# Reading the interface of a minibinder on an ArsR/SmtB transcription factor

The surface this binder covers is mostly helical, formed by one stretch near each end of the target's chain. The target is a metalloregulator of the ArsR/SmtB transcription factor family from Gammaproteobacteria, and the binder is an 89-residue minibinder. Every structure and outcome here is a model's prediction rather than an experimental finding.

Target sequence: MADDIPLFSQAQQAANLLKTLSHPQRLLILCMLIDRPGTEAGELSQKSGLSPSATSQHLARMKSEGLIESTREARYVRYQIKDHAVHAIIATLKQLYCPGE

Starting binder: SDEGYPPAERRFRRFVRTLMRVVRNFAKAAGDEEKFEVLLEILEVAKGNPGDPEGLRRALVREARATDDPEVRHLIGVLLAMLEMYLEQ

Here is the predicted structure of the unmutated complex.
């Protein structure tokens, strides 16, 4: 009987999502996107203290995995969280570590 | 309250409360609080039975099999992954 772990592939996808989030630099970027959906890459780089290339690489990786999405506005690219689980996890972490604002 | 529970069970109850917060934040982001209420009910039972973390795993798996909603199933997958990480400590 294989009823013990019937959604093994779903749990594996979620584990991969969590591994993707386990980079401190990505968590920082995602916290900023919670606070200001639609932040453009230059502002994310400036406020995070990451180089433009490091910021771009993290954004590209998270976008390719469906965690965030982007919209083009003139010559700027703006980002927002796409995956509701990512939103929930980051919001929860913020609530636990910054409970009074 | 955690009054009267052994330290390991108090730690698990705190972990379950964190999962409940994830569910509430997910429901808020999805704009549908009623759809995820069954998960909060499962987590309340687990919080009341902190000596049986495997019971939580089984309840989550059963609900994942019962639901036709892919977003509920996605959230359950996240909860299961977090539970597995907790249990490996």
């Amino acid at each position: 009987m294989a009823d013990d772990i019937p959604l093994f592939s779903q749990a594996q996808q979620a584990a991969n999502l969590l591994k993707t989030l386990s980079h401190p630099q990505r968590l920082l970027i995602l916290c900023m996107l919670i606070d200001r959906p639609g932040t453009e890459a230059g502002e994310l780089s400036q406020k995070s203290g990451l180089s433009p290339s490091a910021t771009s690489q993290h954004l590209a990786r998270m976008k390719s995995e469906g965690l965030i999405e982007s919209t083009r506005e003139a010559r700027y690219v703006r980002y927002q969280i796409k995956d509701h689980a990512v939103h929930a996890i980051i919001a929860t972490l913020k609530q636990l570590y910054c409970p009074g604002e | 309250s955690d009054e009267g529970y052994p330290p390991a069970e108090r730690r698990f109850r705190r972990f379950v409360r964190t999962l409940m917060r994830v569910v509430r934040n997910f429901a808020k982001a999805a704009g549908d609080e009623e759809k995820f209420e069954v998960l909060l009910e499962i987590l309340e039972v687990a919080k009341g039975n902190p000596g049986d973390p495997e019971g939580l795993r089984r309840a989550l798996v059963r609900e994942a099999r019962a639901t036709d909603d892919p977003e509920v199933r996605h959230l359950i997958g996240v909860l299961l992954a977090m539970l597995e990480m907790y249990l490996e400590q």

All mutations are in the binder, and each variant is built on, and compared with, the best design so far.

## V22R and A29N

In the binder's first helix, Val22 rests on target Thr92, and Ala29 on target His84 and His87. Is the pair's predicted effect on affinity positive, negative or null?

Strongly negative. No reliable bound arrangement emerges. Both replacements are larger and more polar, and may be hard to bury here.

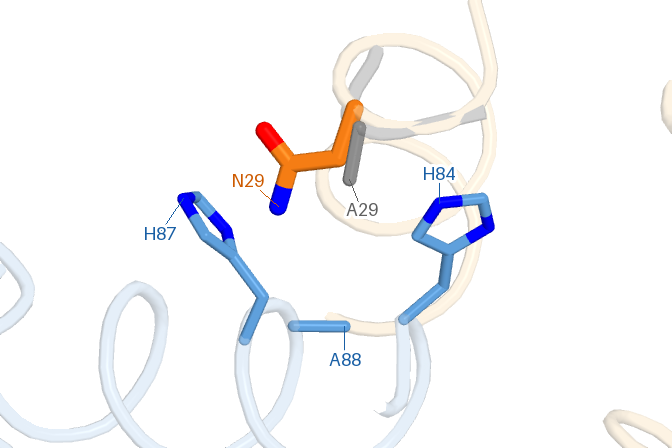
A29N near target His84, His87 and Ala88, overlaid on the earlier pose, with the old side chain gray, the new one orange and target residues blue. In every panel, a dashed line is a polar contact in that particular model; the discussion ignores those that don't recur across predictions.

## A29V and A81V

Ala29 touches the same histidines, while Ala81, in the fourth helix, meets target Ala14. Should this variant bind more tightly or more loosely?

More loosely, by prediction. Val29 keeps both histidines, and Val81 spreads over target Ala11, Ala14, Ala15 and Leu18. However, binder Ala30 leaves target His84, and binder Arg65 loses its salt bridge to target Asp3. The branched side chains may nudge the helices out of place.

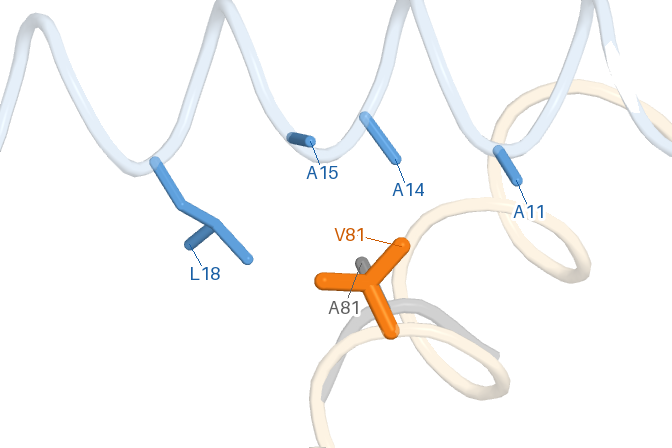
A81V with target Ala11, Ala14, Ala15 and Leu18.

## F26Y, T67S, H74K and Y86F

Phe26 lies against target His84, Ala85 and Ala88. His74 hydrogen-bonds to target Asp83 and touches Ala85. Thr67 and Tyr86 have no lasting target contact. Is this a predicted upgrade or downgrade?

Neither; it is a sideways move, and is not kept. Tyr26 has the same partners, and Lys74 forms a salt bridge with Asp83. Binder Arg21 trades packing on target Gln95 for Leu96, and the Arg65 salt bridge goes. Gains and losses may cancel.

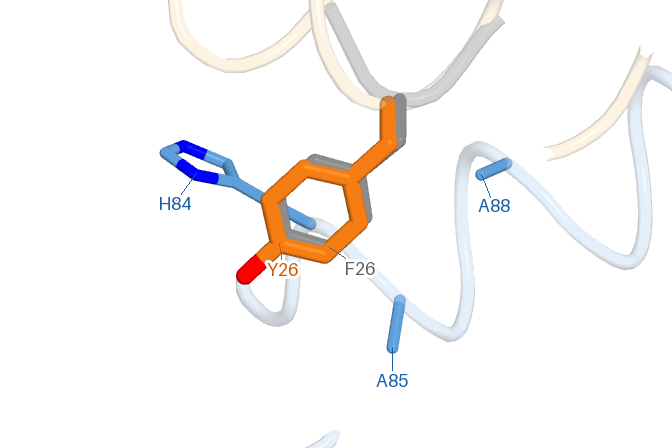
F26Y with target His84, Ala85 and Ala88.

## T18I, V22I, F26Y and A30V

Along the first helix, Thr18 grazes target Thr92 and Leu96, Val22 meets Thr92, Phe26 covers His84, Ala85 and Ala88, and Ala30 touches His84. Is this variant predicted to be the better binder?

Yes, and all four mutations carry forward. Ile18 now packs against Leu96, while the other three keep their partners. Slightly larger nonpolar side chains probably fill the interface better, though no single mutation can take the credit. The gain comes despite losing the Arg65 salt bridge and His74's contact with Ala85.

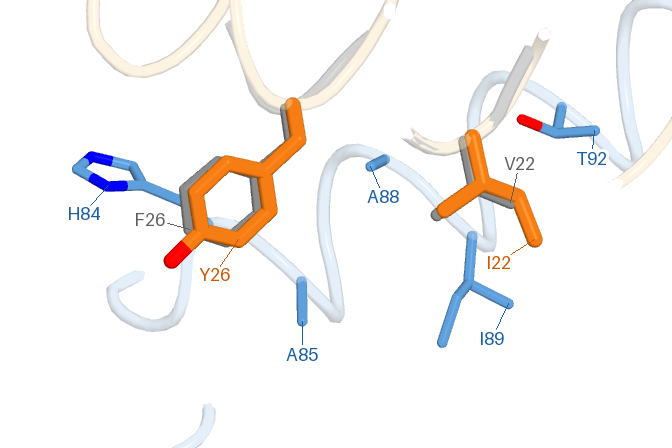
F26Y and V22I with target His84, Ala85, Ala88, Ile89 and Thr92.

## A29M, R65F, G77V and A81I

Ala29 meets target His84 and His87, and Ala81 meets target Ala14. Gly77 just brushes target Gln10 and Ala14, and Arg65 has no stable partner. Does the variant gain or lose predicted affinity?

It loses a great deal. Met29 keeps the histidines, Phe65 reaches target Leu7, Val77 meets Gln10 and Ala11, and Ile81 shifts to Leu18. Binder Ile22 gains target Ile89, while binder Asn25 leaves target Ala91. These contacts do not explain the drop, though crowding at 29 or 81 is plausible.

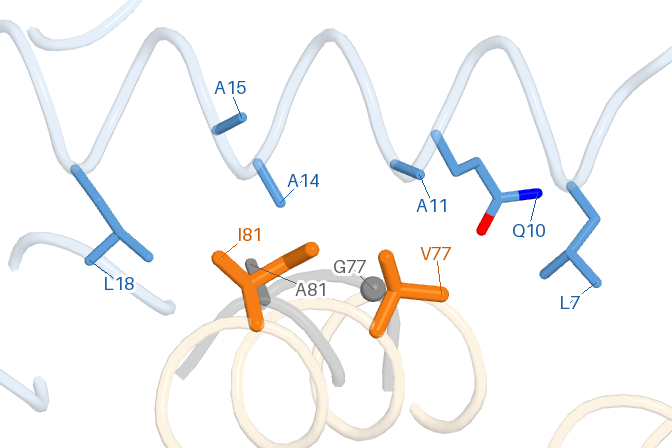
A81I and G77V with target Leu7, Gln10, Ala11, Ala14, Ala15 and Leu18.

## G77F and Y86F

In the fourth helix, Gly77 skims target Gln10 and Ala14, and Tyr86 has no regular target contact. Would you rate the effect on affinity as positive, negative or null?

Positive, the prediction says, and both mutations carry forward. Phe77 covers target Leu7, Gln10 and Ala11. Binder Val78 now meets target Ala85, and binder Met85 meets target Leu18. Since Phe86 stays off the target, the likelier cause is the ring at 77 filling space that glycine leaves empty.

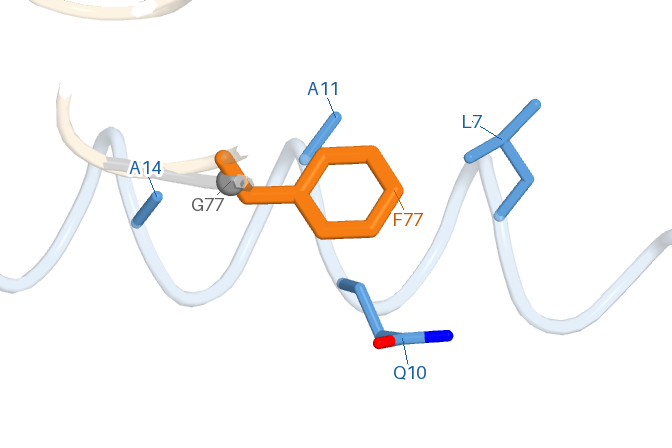
G77F with target Leu7, Gln10, Ala11 and Ala14.

## I18L, A29G, E71P and H74F

Ile18 touches target Leu96, and Ala29 touches His84. Glu71 and His74 hydrogen-bond to target His84 and Asp83, respectively. Do you expect tighter or looser binding?

Far looser, in a prediction that yields no dependable pose. Neither proline nor phenylalanine can supply those side-chain hydrogen bonds, and glycine may weaken the first helix.

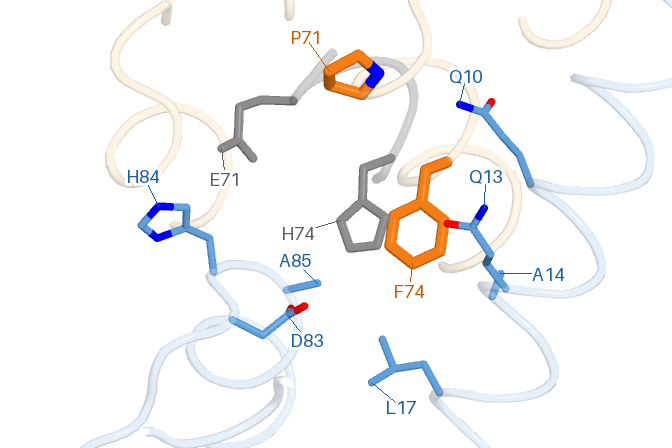
H74F and E71P with target Gln10, Gln13, Ala14, Leu17, Asp83, His84 and Ala85.

## I22L, N25V, M82W and M85E

Ile22 sits on target Ile89 and Thr92. Asn25 lies over target Ala88 and Ala91 and hydrogen-bonds to Thr92 and Gln95. Both methionines touch target Leu18. For binding, is this an upgrade or a downgrade?

A large predicted downgrade, with the binder's placement uncertain. Valine cannot make the asparagine's hydrogen bonds, and a bulky ring and a charge may both sit poorly beside Leu18.

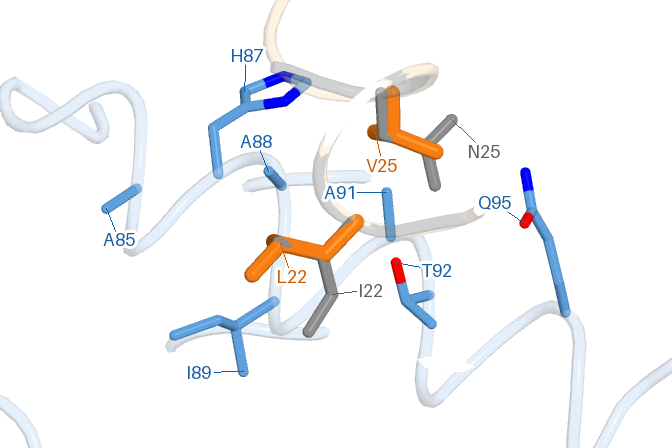
N25V and I22L, overlaid on the earlier pose, with target Ala85, His87, Ala88, Ile89, Ala91, Thr92 and Gln95.

## T67S and L75I

Neither Thr67, in a loop, nor Leu75, in the fourth helix, consistently touches the target. Is this variant predicted to bind better?

No, it is comparable, and is set aside. Ser67 stays clear, and Ile75 only grazes target Ala85. Binder Glu71 loses its hydrogen bond to His84, and binder Arg73 and Val78 leave target Gln10 and Ala85, which suggests these contacts are dispensable.

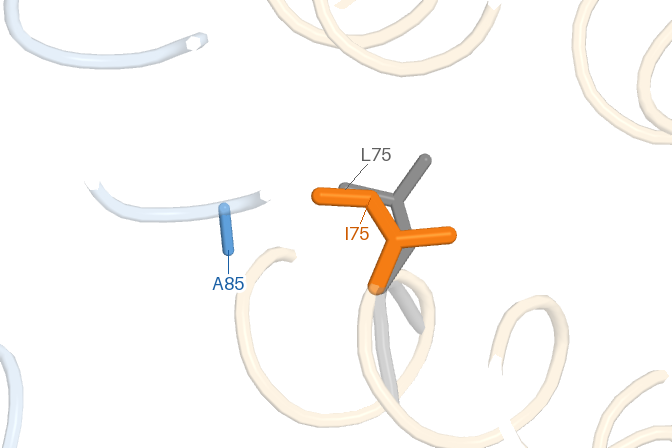
L75I with target Ala85.

## I22L, A29E, A64R and E71L

Ile22 contacts target Ile89 and Thr92, Ala29 and Glu71 both meet target His84, and Ala64, in the third helix, brushes target Leu7. Is affinity expected to rise or fall?

It is predicted to fall steeply, and no trustworthy complex appears. Glutamate may be too large for position 29. Leu22 has now appeared in two such variants, but never alone.

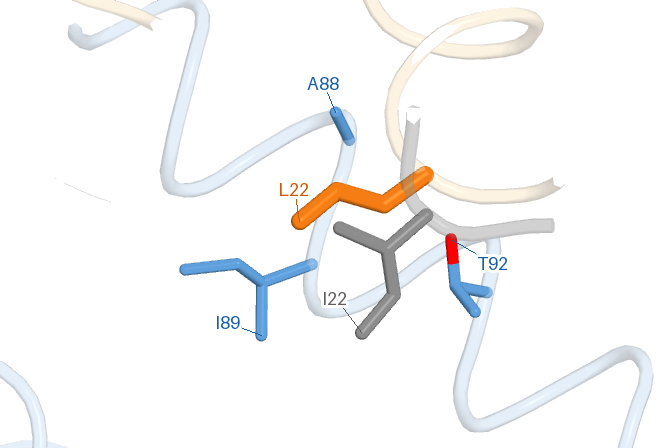
I22L with target Ala88, Ile89 and Thr92.

## N25E, V30E, V78S and M82F

Asn25 hydrogen-bonds to target Thr92 and Gln95. Val30, Val78 and Met82 rest on target His84, Ala85 and Leu18, respectively. Is the likely effect positive, negative or null?

Very negative, by prediction, with no convincing pose. Two new charges and a serine in place of valine probably make this face too polar for the surface it covers.

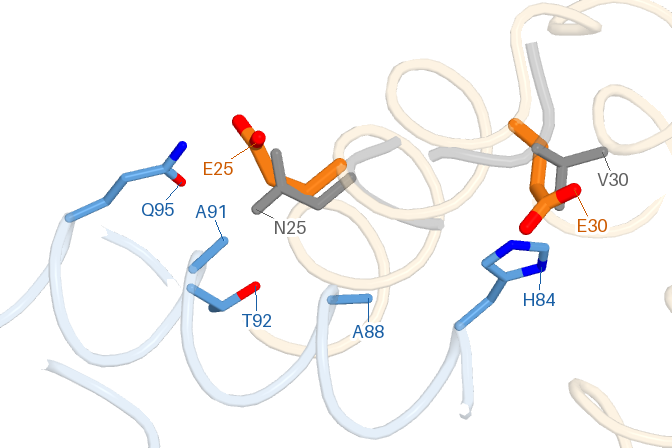
N25E and V30E, overlaid on the earlier pose, with target His84, Ala88, Ala91, Thr92 and Gln95.

## N25T, A29H, A64E and M85L

Asn25 bonds to target Thr92 and Gln95, Ala29 touches His84, Ala64 skims Leu7, and binder Met85 meets target Leu18. Will the modelled binding be tighter or looser?

Much looser. Thr25 retains only target Ala88 and loses both hydrogen bonds, a plausible cause. His29 meets His84 and His87, Glu64 and Leu85 keep their partners, and binder Arg73 leaves Gln10.

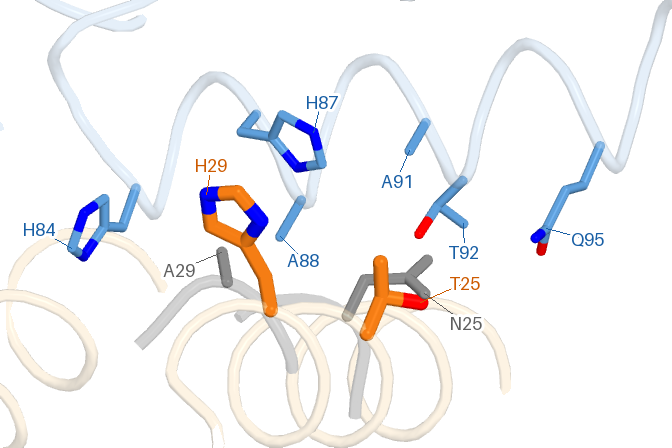
N25T and A29H with target His84, His87, Ala88, Ala91, Thr92 and Gln95.

## A64V and E71Y

Ala64 lightly touches target Leu7, and Glu71 hydrogen-bonds to target His84. Does the prediction show an upgrade or a downgrade?

A downgrade. Val64 still only grazes Leu7, Tyr71 packs against His84 without the hydrogen bond, and binder Arg73 leaves Gln10. The T67S and L75I variant tolerates both losses, so contacts alone do not account for this result.

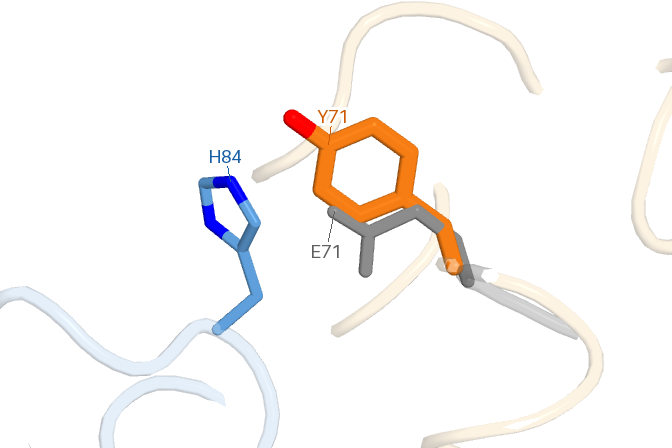
E71Y with target His84.

## R21S, I22Y, E71K and F77K

Arg21 touches target Thr92, Ile22 touches Ile89 and Thr92, Glu71 bonds to His84, and Phe77 covers Leu7, Gln10 and Ala11. Is this one predicted to be the better binder?

No, it is predicted far worse, and its docking is unresolved. Tyrosine may overfill position 22, while lysine at 77 brings a charge to a largely nonpolar patch.

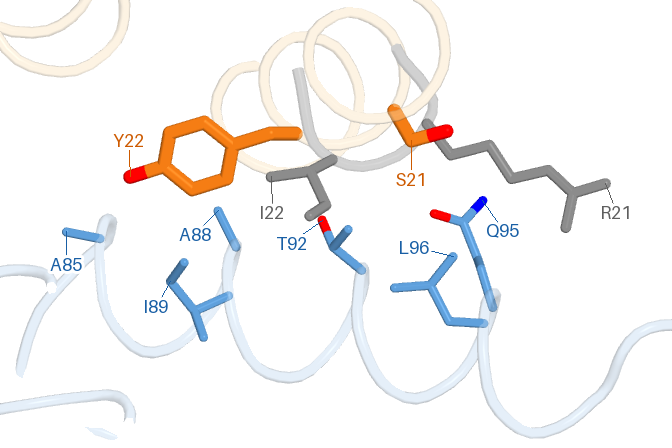
I22Y and R21S with target Ala85, Ala88, Ile89, Thr92, Gln95 and Leu96.

## R21A and K47R

Arg21 leans on target Thr92, while Lys47, in the second helix, has no steady partner on the target. Is predicted affinity gained or lost?

Neither; it is about unchanged, and the mutations are not kept. Ala21 hardly reaches Thr92 and Arg47 stays away, so the long side chain at 21 seems to add little.

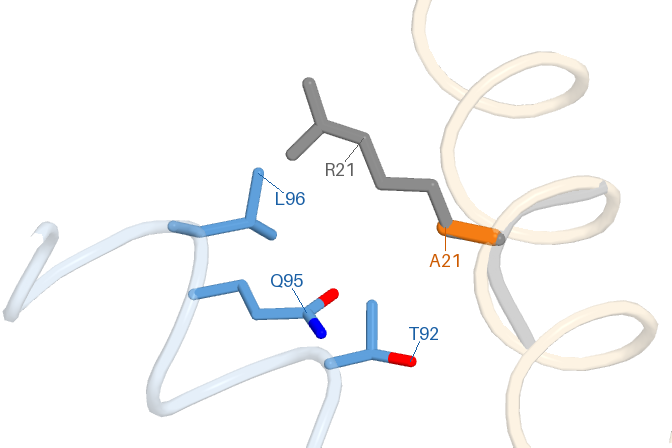
R21A with target Thr92, Gln95 and Leu96.

## I18V, N25H, A64P and F77A

Ile18 meets target Leu96, Asn25 bonds to Thr92 and Gln95, Ala64 brushes Leu7, and Phe77 covers Leu7, Gln10 and Ala11. How would you rate the effect: positive, negative or null?

Negative, as modelled. Val18 only grazes Thr92 and Leu96, Pro64 loses contact, and Ala77 keeps just Gln10. His25 packs on Ala88, Ala91 and Thr92 but hydrogen-bonds only to Gln95. Binder Leu80 picks up Leu7, and Glu71 loses its hydrogen bond. Thinner packing at 18 and 77 probably contributes.

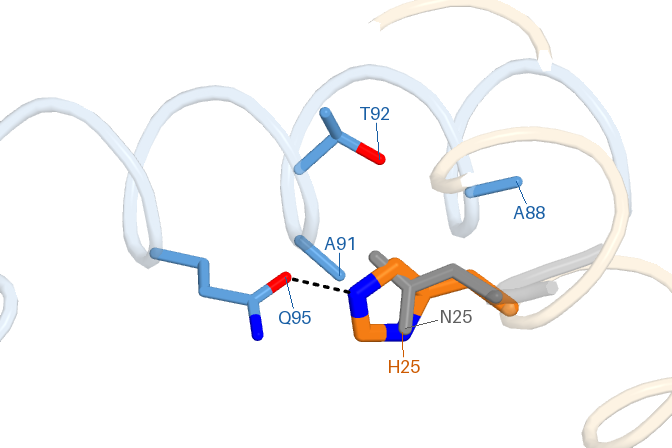
N25H with target Ala88, Ala91, Thr92 and Gln95.

## N25A, Y26N, R65K and A81V

Asn25 bonds to target Thr92 and Gln95, and Tyr26 spans His84, Ala85 and Ala88. Arg65 skims target Leu7, and Ala81 meets Ala14. Should the variant hold the target more tightly or more loosely?

Much more loosely, according to a prediction that settles on no clear pose. Removing the hydrogen bonds at 25 together with the ring at 26 probably strips the middle of the interface.

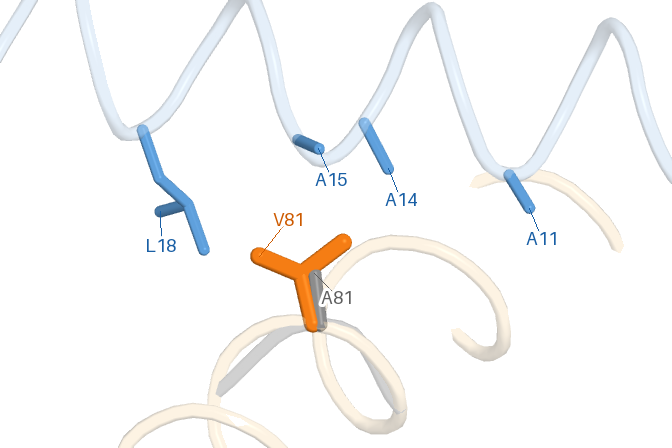
A81V, overlaid on the earlier pose, with target Ala11, Ala14, Ala15 and Leu18.

## What this target asks of a binder

The best design carries T18I, V22I, F26Y, A30V, G77F and Y86F. It is predicted to bind far better than the start, with a confidently modelled interface.

Final binder: SDEGYPPAERRFRRFVRILMRIVRNYAKAVGDEEKFEVLLEILEVAKGNPGDPEGLRRALVREARATDDPEVRHLIFVLLAMLEMFLEQ

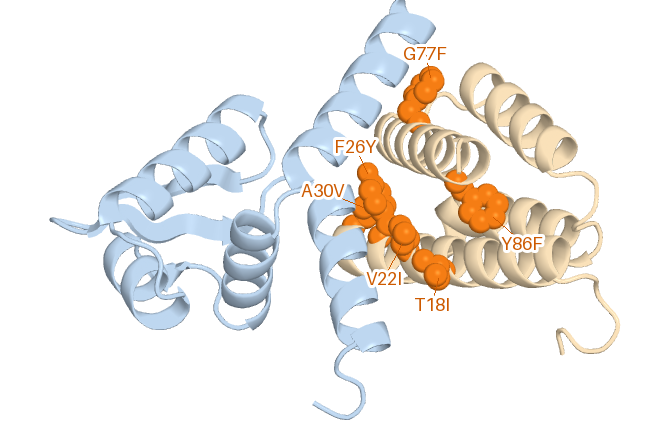
The final complex, with the target pale blue, the binder pale orange and side chains that differ from the start as orange spheres.

On the binder's first helix, the predictions favor medium-sized nonpolar side chains: Ile18 on target Leu96, Ile22 on Ile89 and Thr92, and Val30 on His84. Between them belong an aromatic ring at 26 and Asn25, which hydrogen-bonds to target Thr92 and Gln95.

On the fourth helix, they favor Phe77 over target Leu7, Gln10 and Ala11, with Met82 and Met85 against target Leu18. His74 and Glu71 provide polar links to target Asp83 and His84, although lysine at 74 appears tolerated and the Glu71 bond can lapse without evident cost.

The predictions argue against replacing Asn25, Ala29 or Ala81, since every variant that does so fares worse, and against putting charges on the nonpolar patches. Because mutations always come in groups here, these preferences for individual positions remain inferences.